# Substitutions in a minibinder against a fish SH2 domain

The target was an SH2 domain-containing protein from Percomorphaceae, possibly a single domain of a larger protein. SH2 domains typically recognize phosphotyrosine peptides.

Target sequence: MEREGLFIQSIYYGKIGSVVTERLLERFGQDGSFLLRDSETVQGAYCLCVRKAPFVYTYRLSHSTSGWSLQDSGESLRRFEALESLINHYRRVTVTRVGIVPLIAPLNKTQIPDSICEEFLYLEMSSGSSKT

Starting binder, 71 residues: MESEEEIKKYLKHYLDKEDFKRAERLLRKRNLFALAGFLFSILDKVDEDYRGSLRRVAEYILEIAEEEAAQ

Here is the predicted structure of the unmutated complex.
């Protein structure tokens, strides 16, 4: 994650879990809003989470020696050297061609009030903020 | 309501093969209360990365079931 540019950093929410992700996208997003977070089940993987009401869609992004890929997509063999390249690709392709929902509007962390972020972390203290 | 095919695509993504077959059968029969109940019952065993997404689908299906029952 530290190797990614400012765009990826702006949408990367760390280890917030699926429940907090849904609440953020529901409250502060719109259809096509997306964010990036840590996978809670696969070390070194991330989740690309996209709102398309009434649902929030979660795609796992995993890294191999060949690069980043979107797990379980119709293009599971396509690889990217960087997460930004992956996201830019999937923002350009059509939904029907690759089977993912539109990535329209990144949910930038600056759109989330600091007090709300603290509130969500407090509510999920045992599950979402850090390892002790 | 989202199309039956779109819901099936979602459930296939989040559920293992056995759970998906059960969910698909319930959806095909339009037994929506049973489908919602089943999805809620398996949330704890679903991959944690997908649990929020699956919960939202289950809640949506329950809402549709309740709306149909009220007609």
């Amino acid at each position: 994650m530290e190797r990614e540019g400012l765009f990826i950093q702006s949408i990367y929410y760390g280890k917030i879990g699926s429940v907090v992700t849904e609440r953020l996208l529901e409250r502060f997003g719109q259809d096509g809003s997306f964010l990036l977070r840590d996978s809670e089940t696969v070390q070194g993987a991330y989740c690309l989470c996209v709102r398309k009401a009434p649902f929030v869609y979660t795609y796992r992004l995993s890294h191999s020696t060949s690069g980043w890929s979107l797990q379980d997509s119709g293009e599971s063999l396509r690889r990217f050297e960087a997460l930004e390249s992956l996201i830019n690709h999937y923002r350009r392709v059509t939904v029907t061609r690759v089977g993912i929902v539109p990535l329209i509007a990144p949910l930038n962390k600056t759109q989330i009030p600091d007090s709300i972020c603290e509130e969500f972390l407090y509510l999920e203290m045992s599950s979402g903020s850090s390892k002790t | 309501m989202e199309s039956e095919e779109e819901i099936k695509k979602y459930l296939k993504h989040y559920l293992d093969k056995e759970d998906f077959k059960r969910a698909e059968r319930l959806l095909r029969k339009r037994n929506l209360f049973a489908l919602a109940g089943f999805l809620f019952s398996i949330l704890d065993k679903v991959d944690e990365d997908y649990r929020g997404s699956l919960r939202r689908v289950a809640e949506y299906i329950l809402e549709i079931a309740e709306e149909e029952a009220a007609q």

The site on the target comprised a basic pocket (R37, S39, T41, C47, R60), an exposed strand and adjoining loop (P54 to Y59), and a helix bearing S18 and E22. The binder faced it with helices 1 and 4. All structures and binding outcomes here were predicted computationally, not measured. Below, residues belong to the binder unless assigned to the target.

## Y10R/Y50K

Y10 on helix 1 lay against target F55 and Y57, and Y50 on helix 4 against target T58. Replacing both was predicted to be strongly deleterious. The mutant could not be placed reliably. Charged chains may be poor substitutes for rings on this surface, though neither substitution was tested alone.

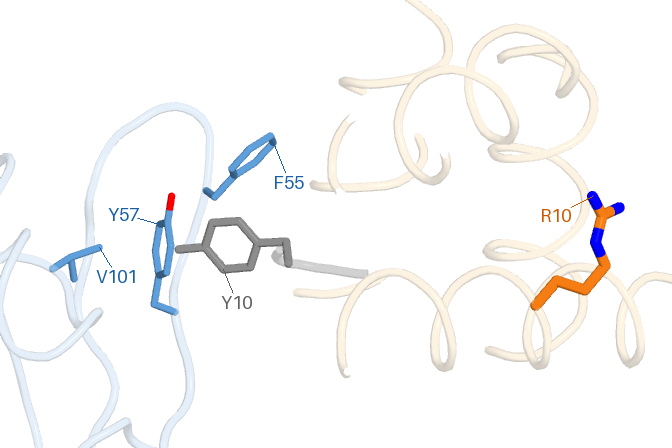
Y10R overlaid on the earlier pose, with the old side chain gray, the new one orange, and target F55, Y57 and V101 blue. Here and below, any dashes link polar atoms that lie close in one sampled model; the discussion ignores those that don't recur across predictions.

## V57N

V57 on helix 4 rested on target F55. With asparagine there, the mutant came out behind the starting design in the prediction. N57 still met the ring and S53 gained a hydrogen bond to target E22, but R56 lost its packing against target F55, which may account for the setback.

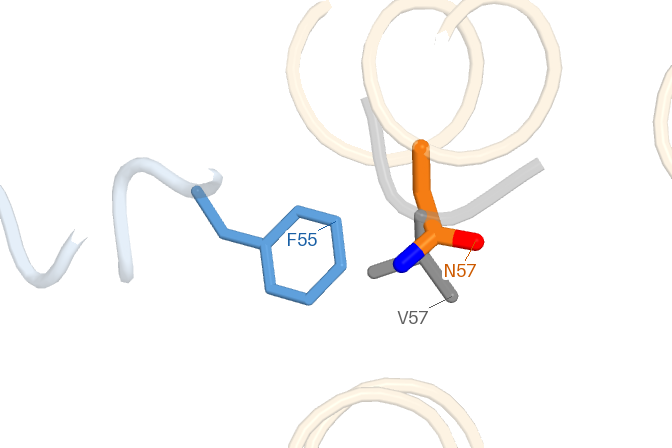
V57N beside target F55.

## E6A/Y10H/Y60F

On helix 1, E6 grazed target Y57 and Y10 contacted target F55 and Y57, while Y60 on helix 4 covered target P54 and F55. The modelled interface improved, making this the best design so far. H10 and F60 kept their predecessors' partners, A6 and I7 settled against target F55, and E2 left target P54. Smaller side chains may have let helix 1 fit more closely, but the credit belongs to the set.

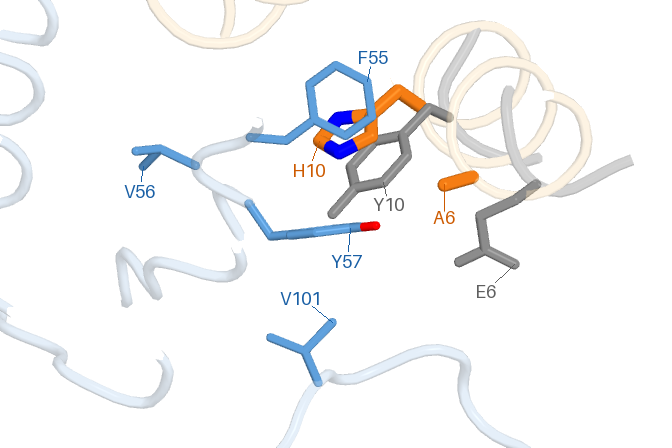
Y10H and E6A with target F55, V56, Y57 and V101.

## K9R

K9 on helix 1 lay along target Y57. Arginine was predicted to be neutral and was not kept. It only brushed target V98 and G99, suggesting that the lysine's contact contributed little.

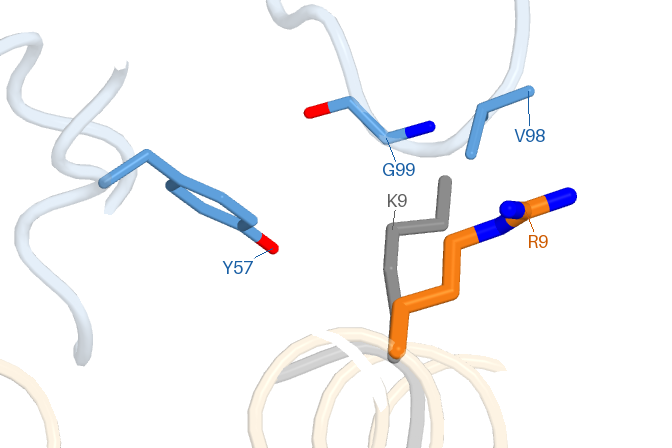
K9R near target Y57, V98 and G99.

## D49N

D49 on helix 4 occupied the pocket, forming salt bridges with target R37 and R60 and hydrogen bonds with target S39, T41 and the E40 backbone. Asparagine was predicted to destabilize the complex severely. No trustworthy binding arrangement emerged. Since the amide is about the size of the carboxylate, the lost negative charge is the likely cause.

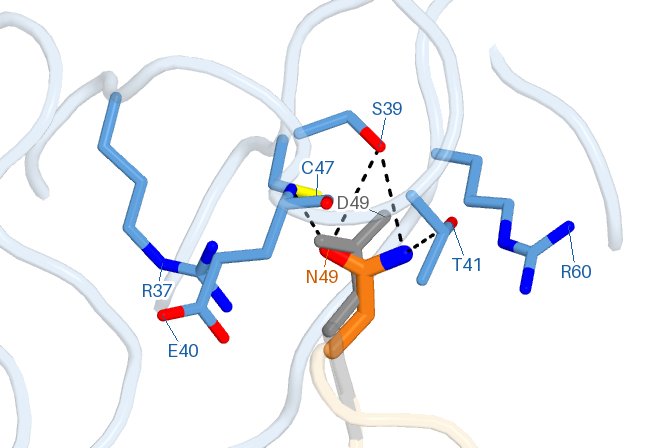
D49N among target R37, S39, E40, T41, C47 and R60.

## R56N/F60M

R56 on helix 4 paired with target E22 and E26, hydrogen-bonded to the target P54 backbone and leaned on target F55. F60 covered target P54 and F55. This mutant fell far behind in the prediction. M60 retained those partners, whereas N56 held only a hydrogen bond to target E22, to which S53 also gained one. Losing the arginine's charge and reach is a plausible cause, although methionine may have contributed.

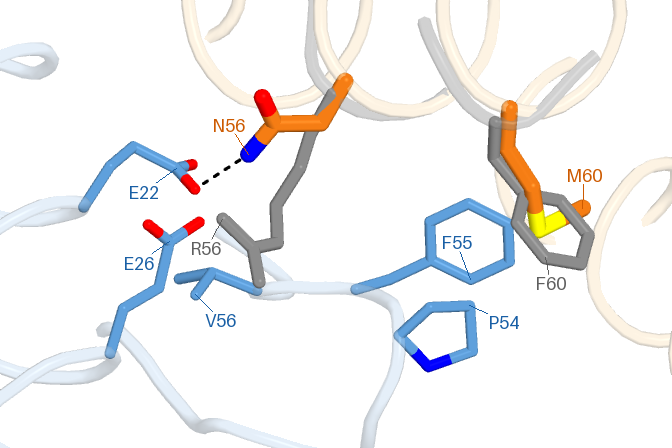
R56N/F60M with target E22, E26, P54 and F55.

## R51E/R56G

R51 on helix 4 made only glancing contact with target S18, while R56 linked the target's E22 and E26 to its P54 and F55. The modelled interface deteriorated sharply. E51 found no lasting partner, and G56 scarcely reached target F55. This again points to the loss of R56, though glycine could also weaken the helix and the charge reversal at 51 was not isolated.

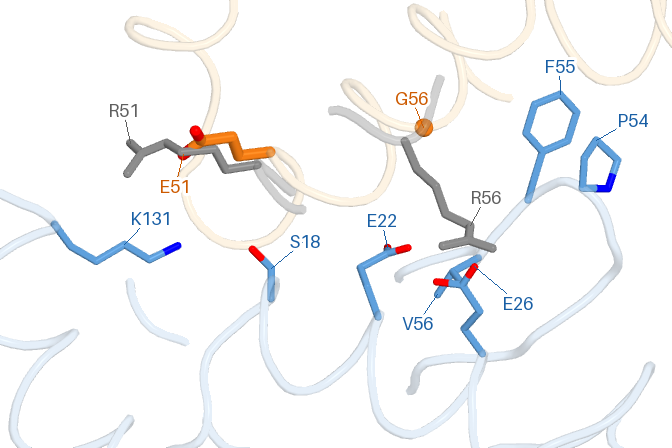
R51E/R56G with target S18, E22, E26, P54 and F55.

## E2R/Y14H

On helix 1, E2 had no persistent contact, and Y14 hydrogen-bonded to the target T58 backbone. The pair was predicted to be beneficial and was carried forward. R2 remained unengaged, while H14 kept the backbone bond and also met target Y57. H10 gained a hydrogen bond to the target V56 backbone, H13 reached target Y59, and the E48 backbone bonded to target S18. In exchange, D49 lost its hydrogen bond to target T41, and S53 lost bonds to target E22 and T58. The smaller ring may have seated helix 1 better along the strand, though an effect of R2 cannot be excluded.

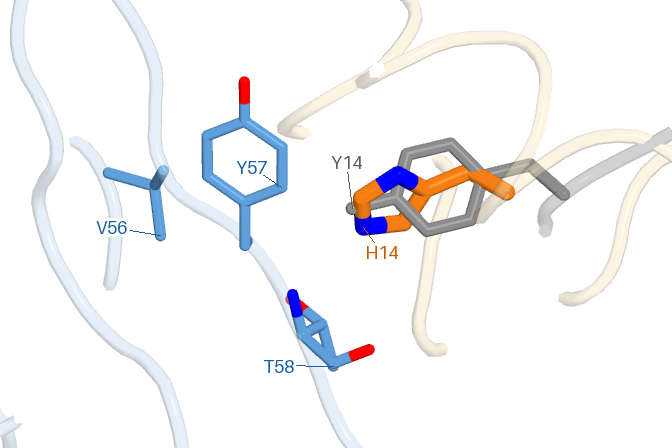
Y14H alongside target V56, Y57 and T58.

## D49E

D49 bridged target R37 and R60, and glutamate lengthened it by a methylene. The substitution was predicted to be highly deleterious. E49 kept the salt bridge to target R60 and hydrogen-bonded within the pocket, but lost the salt bridge to target R37. Charge alone was apparently insufficient without the aspartate's geometry.

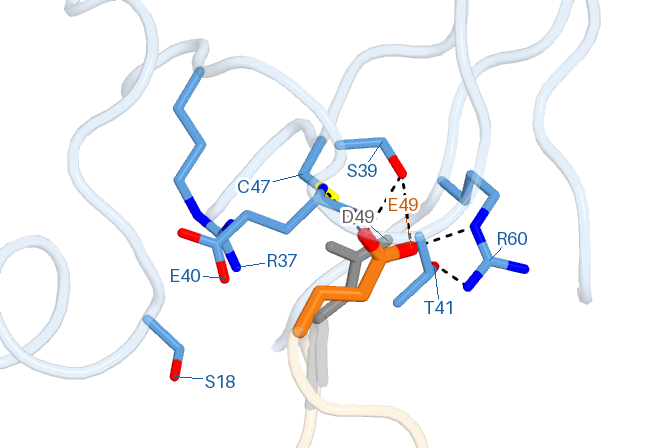
D49E among target R37, S39, E40, T41, C47 and R60.

## V57N on the updated design

V57 still rested on target F55 when asparagine was introduced into the best design so far. The substitution was predicted to stabilize the complex and was retained. N57 stayed against the ring, D49 gained backbone-mediated hydrogen bonds with target T41, and the S53 backbone bonded to target E22. A6 lost its packing with target F55, and R56 its salt bridge to target E26. The same substitution had fared worse in the starting design, so its effect depended on the background. Its own contact does not explain the reversal.

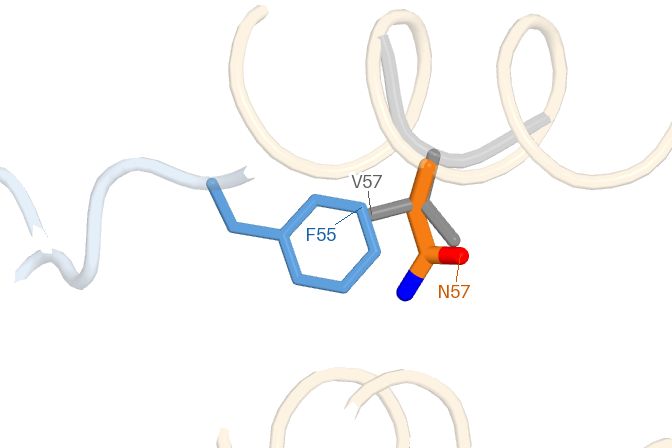
V57N next to target F55.

## R56K

By now R56 only skimmed target E22, P54 and F55. Lysine came out level in the prediction, and arginine stayed. K56 lay against target E22 and restored the salt bridge to target E26, so that bridge seemingly added little in this background.

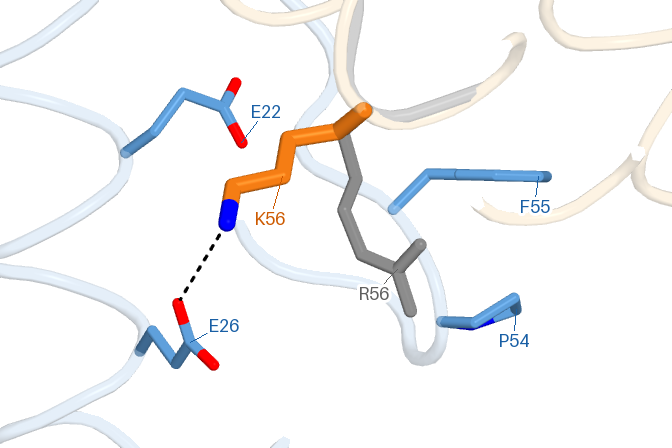
R56K with target E22, E26, P54 and F55.

## H13L/S53N

H13 on helix 1 bonded to the target T58 backbone and touched target Y59. S53 on helix 4 hydrogen-bonded to target E22, T58 and the V56 backbone. The mutant was predicted to be neutral and was set aside. L13 lost the hydrogen bond but contacted target Y57 and Y59, while N53 kept the serine's partners. Added nonpolar contact may have offset the polar loss.

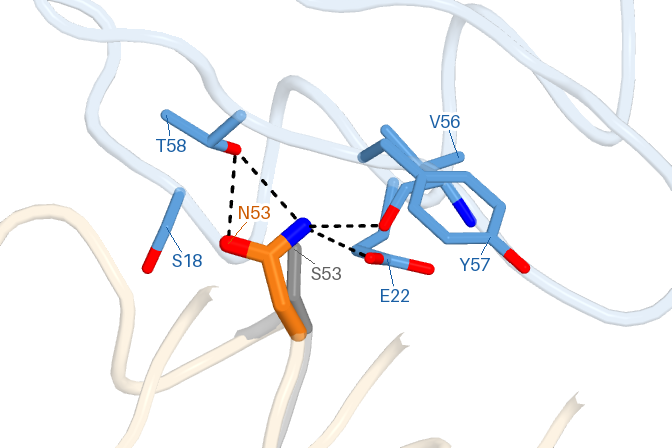
S53N with target S18, E22, V56, Y57 and T58.

## A6R/S53P/F60Y

A6 lightly touched target F55 and Y57, S53 bonded to target E22, V56 and T58, and F60 covered target P54 and F55. The modelled interface neither improved nor deteriorated, so none was adopted. R6 made only marginal contacts, Y60 kept the same partners, and P53 traded hydrogen bonds for packing against target E22. Elsewhere, H13 gained target Y57, I7 lost target F55, and D49 lost a bond to the target T41 backbone. The serine's hydrogen bonds appeared dispensable.

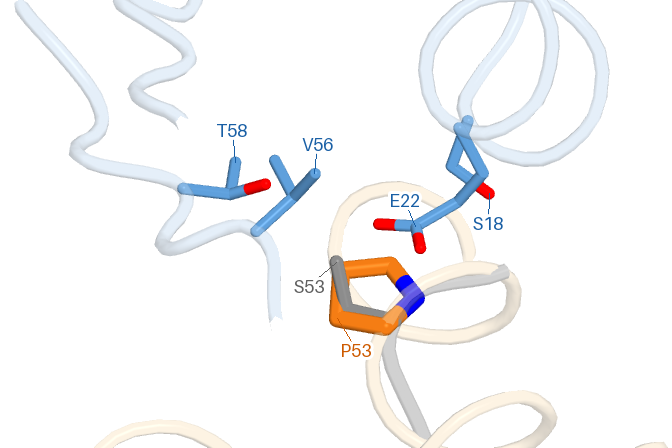
S53P with target S18, E22, V56 and T58.

## D49M

Methionine replaced the aspartate that paired with target R37 and R60 and bonded to the target's S39 to T41 loop. The prediction put this mutant far behind. M49 contacted target S39, A45, C47 and R60 without salt bridges or hydrogen bonds. D47 also let go of target T41, and G52 of target S18. E48 picked up bonds to the loop, but these and the nonpolar filling evidently could not replace the carboxylate.

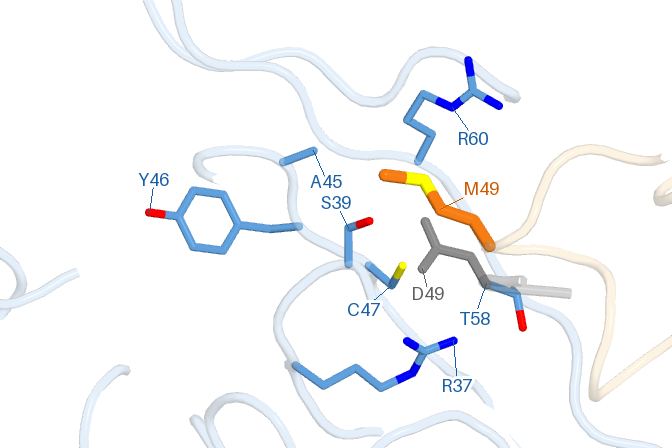
D49M among target R37, S39, A45, C47 and R60.

## E48P/S53P

E48, at the start of helix 4, bonded through its backbone to target S18 and sat against the like-charged target E40. S53 bonded to target E22, V56 and T58. Together the prolines were predicted to be neutral and were not kept. P48 preserved the backbone bond and shed the acidic contact, P53 rested on target E22, and D49 lost a bond to the target T41 backbone. Relief of repulsion may have balanced the lost bonds.

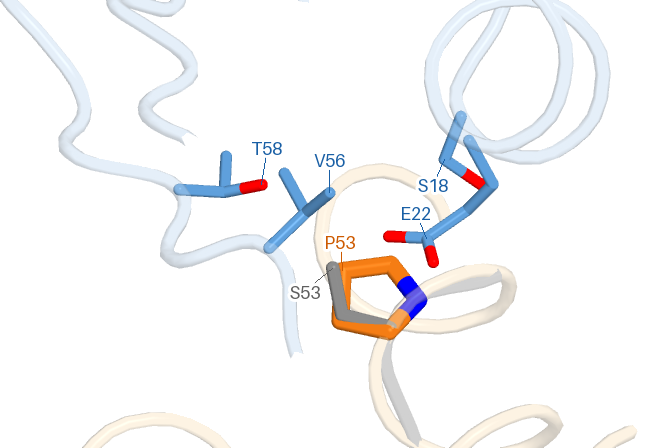
S53P beside target S18, E22, V56 and T58.

## E48R/D49L

E48 adjoined target S18 and E40, and D49 held target R37 and R60. These substitutions were predicted to destabilize the complex greatly. The binder had no dependable placement. Given the other mutants at 49, losing the aspartate probably sufficed, though an arginine beside a basic pocket may have added to the cost.

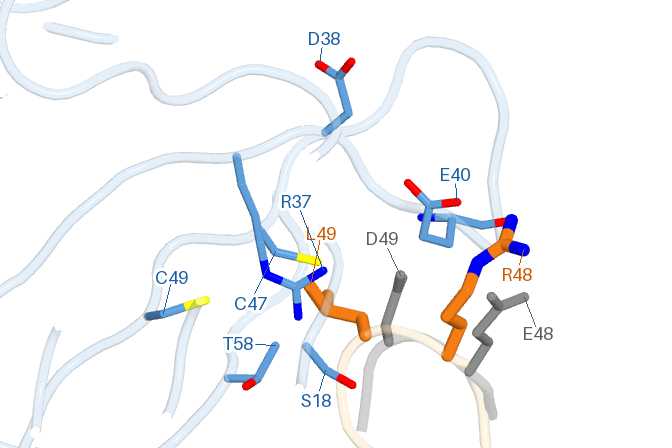
E48R/D49L overlaid on the earlier pose, with target S18, R37, E40, C47 and T58.

## The final design

The best design overall carried E2R/E6A/Y10H/Y14H/V57N/Y60F. It came out far ahead of the start in the prediction, with a confidently modelled interface.

Final sequence: MRSEEAIKKHLKHHLDKEDFKRAERLLRKRNLFALAGFLFSILDKVDEDYRGSLRRNAEFILEIAEEEAAQ

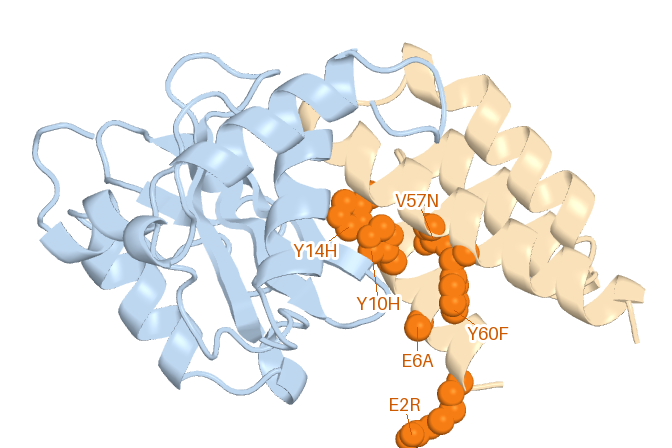
The final complex, with the target pale blue, the binder pale orange and side chains that differ from the start as orange spheres.

## What this target wants from a binder

Above all, the predictions favored aspartate at binder position 49, between target R37 and R60, with D47 alongside contacting target T41 and R60. Along the target's strand, they favored a helix 1 with compact, hydrogen-bonding rings at 10 and 14, although both histidines arrived with other substitutions. Target P54 and F55 were covered by an aromatic residue at 60, with I7, H10 and N57 also surrounding target F55. Asparagine at 57 helped only in the later background. Positions 9, 13, 48 and 53 tolerated the replacements in the neutral mutants.

The predictions argued against neutralizing or lengthening D49, or making it nonpolar, and against placing basic residues at both 10 and 50. At 56, facing target E22 and E26, a long basic side chain was the safer choice: arginine and lysine fared alike, whereas double mutants lacking either fared far worse, albeit at a stage when R56 was more closely engaged.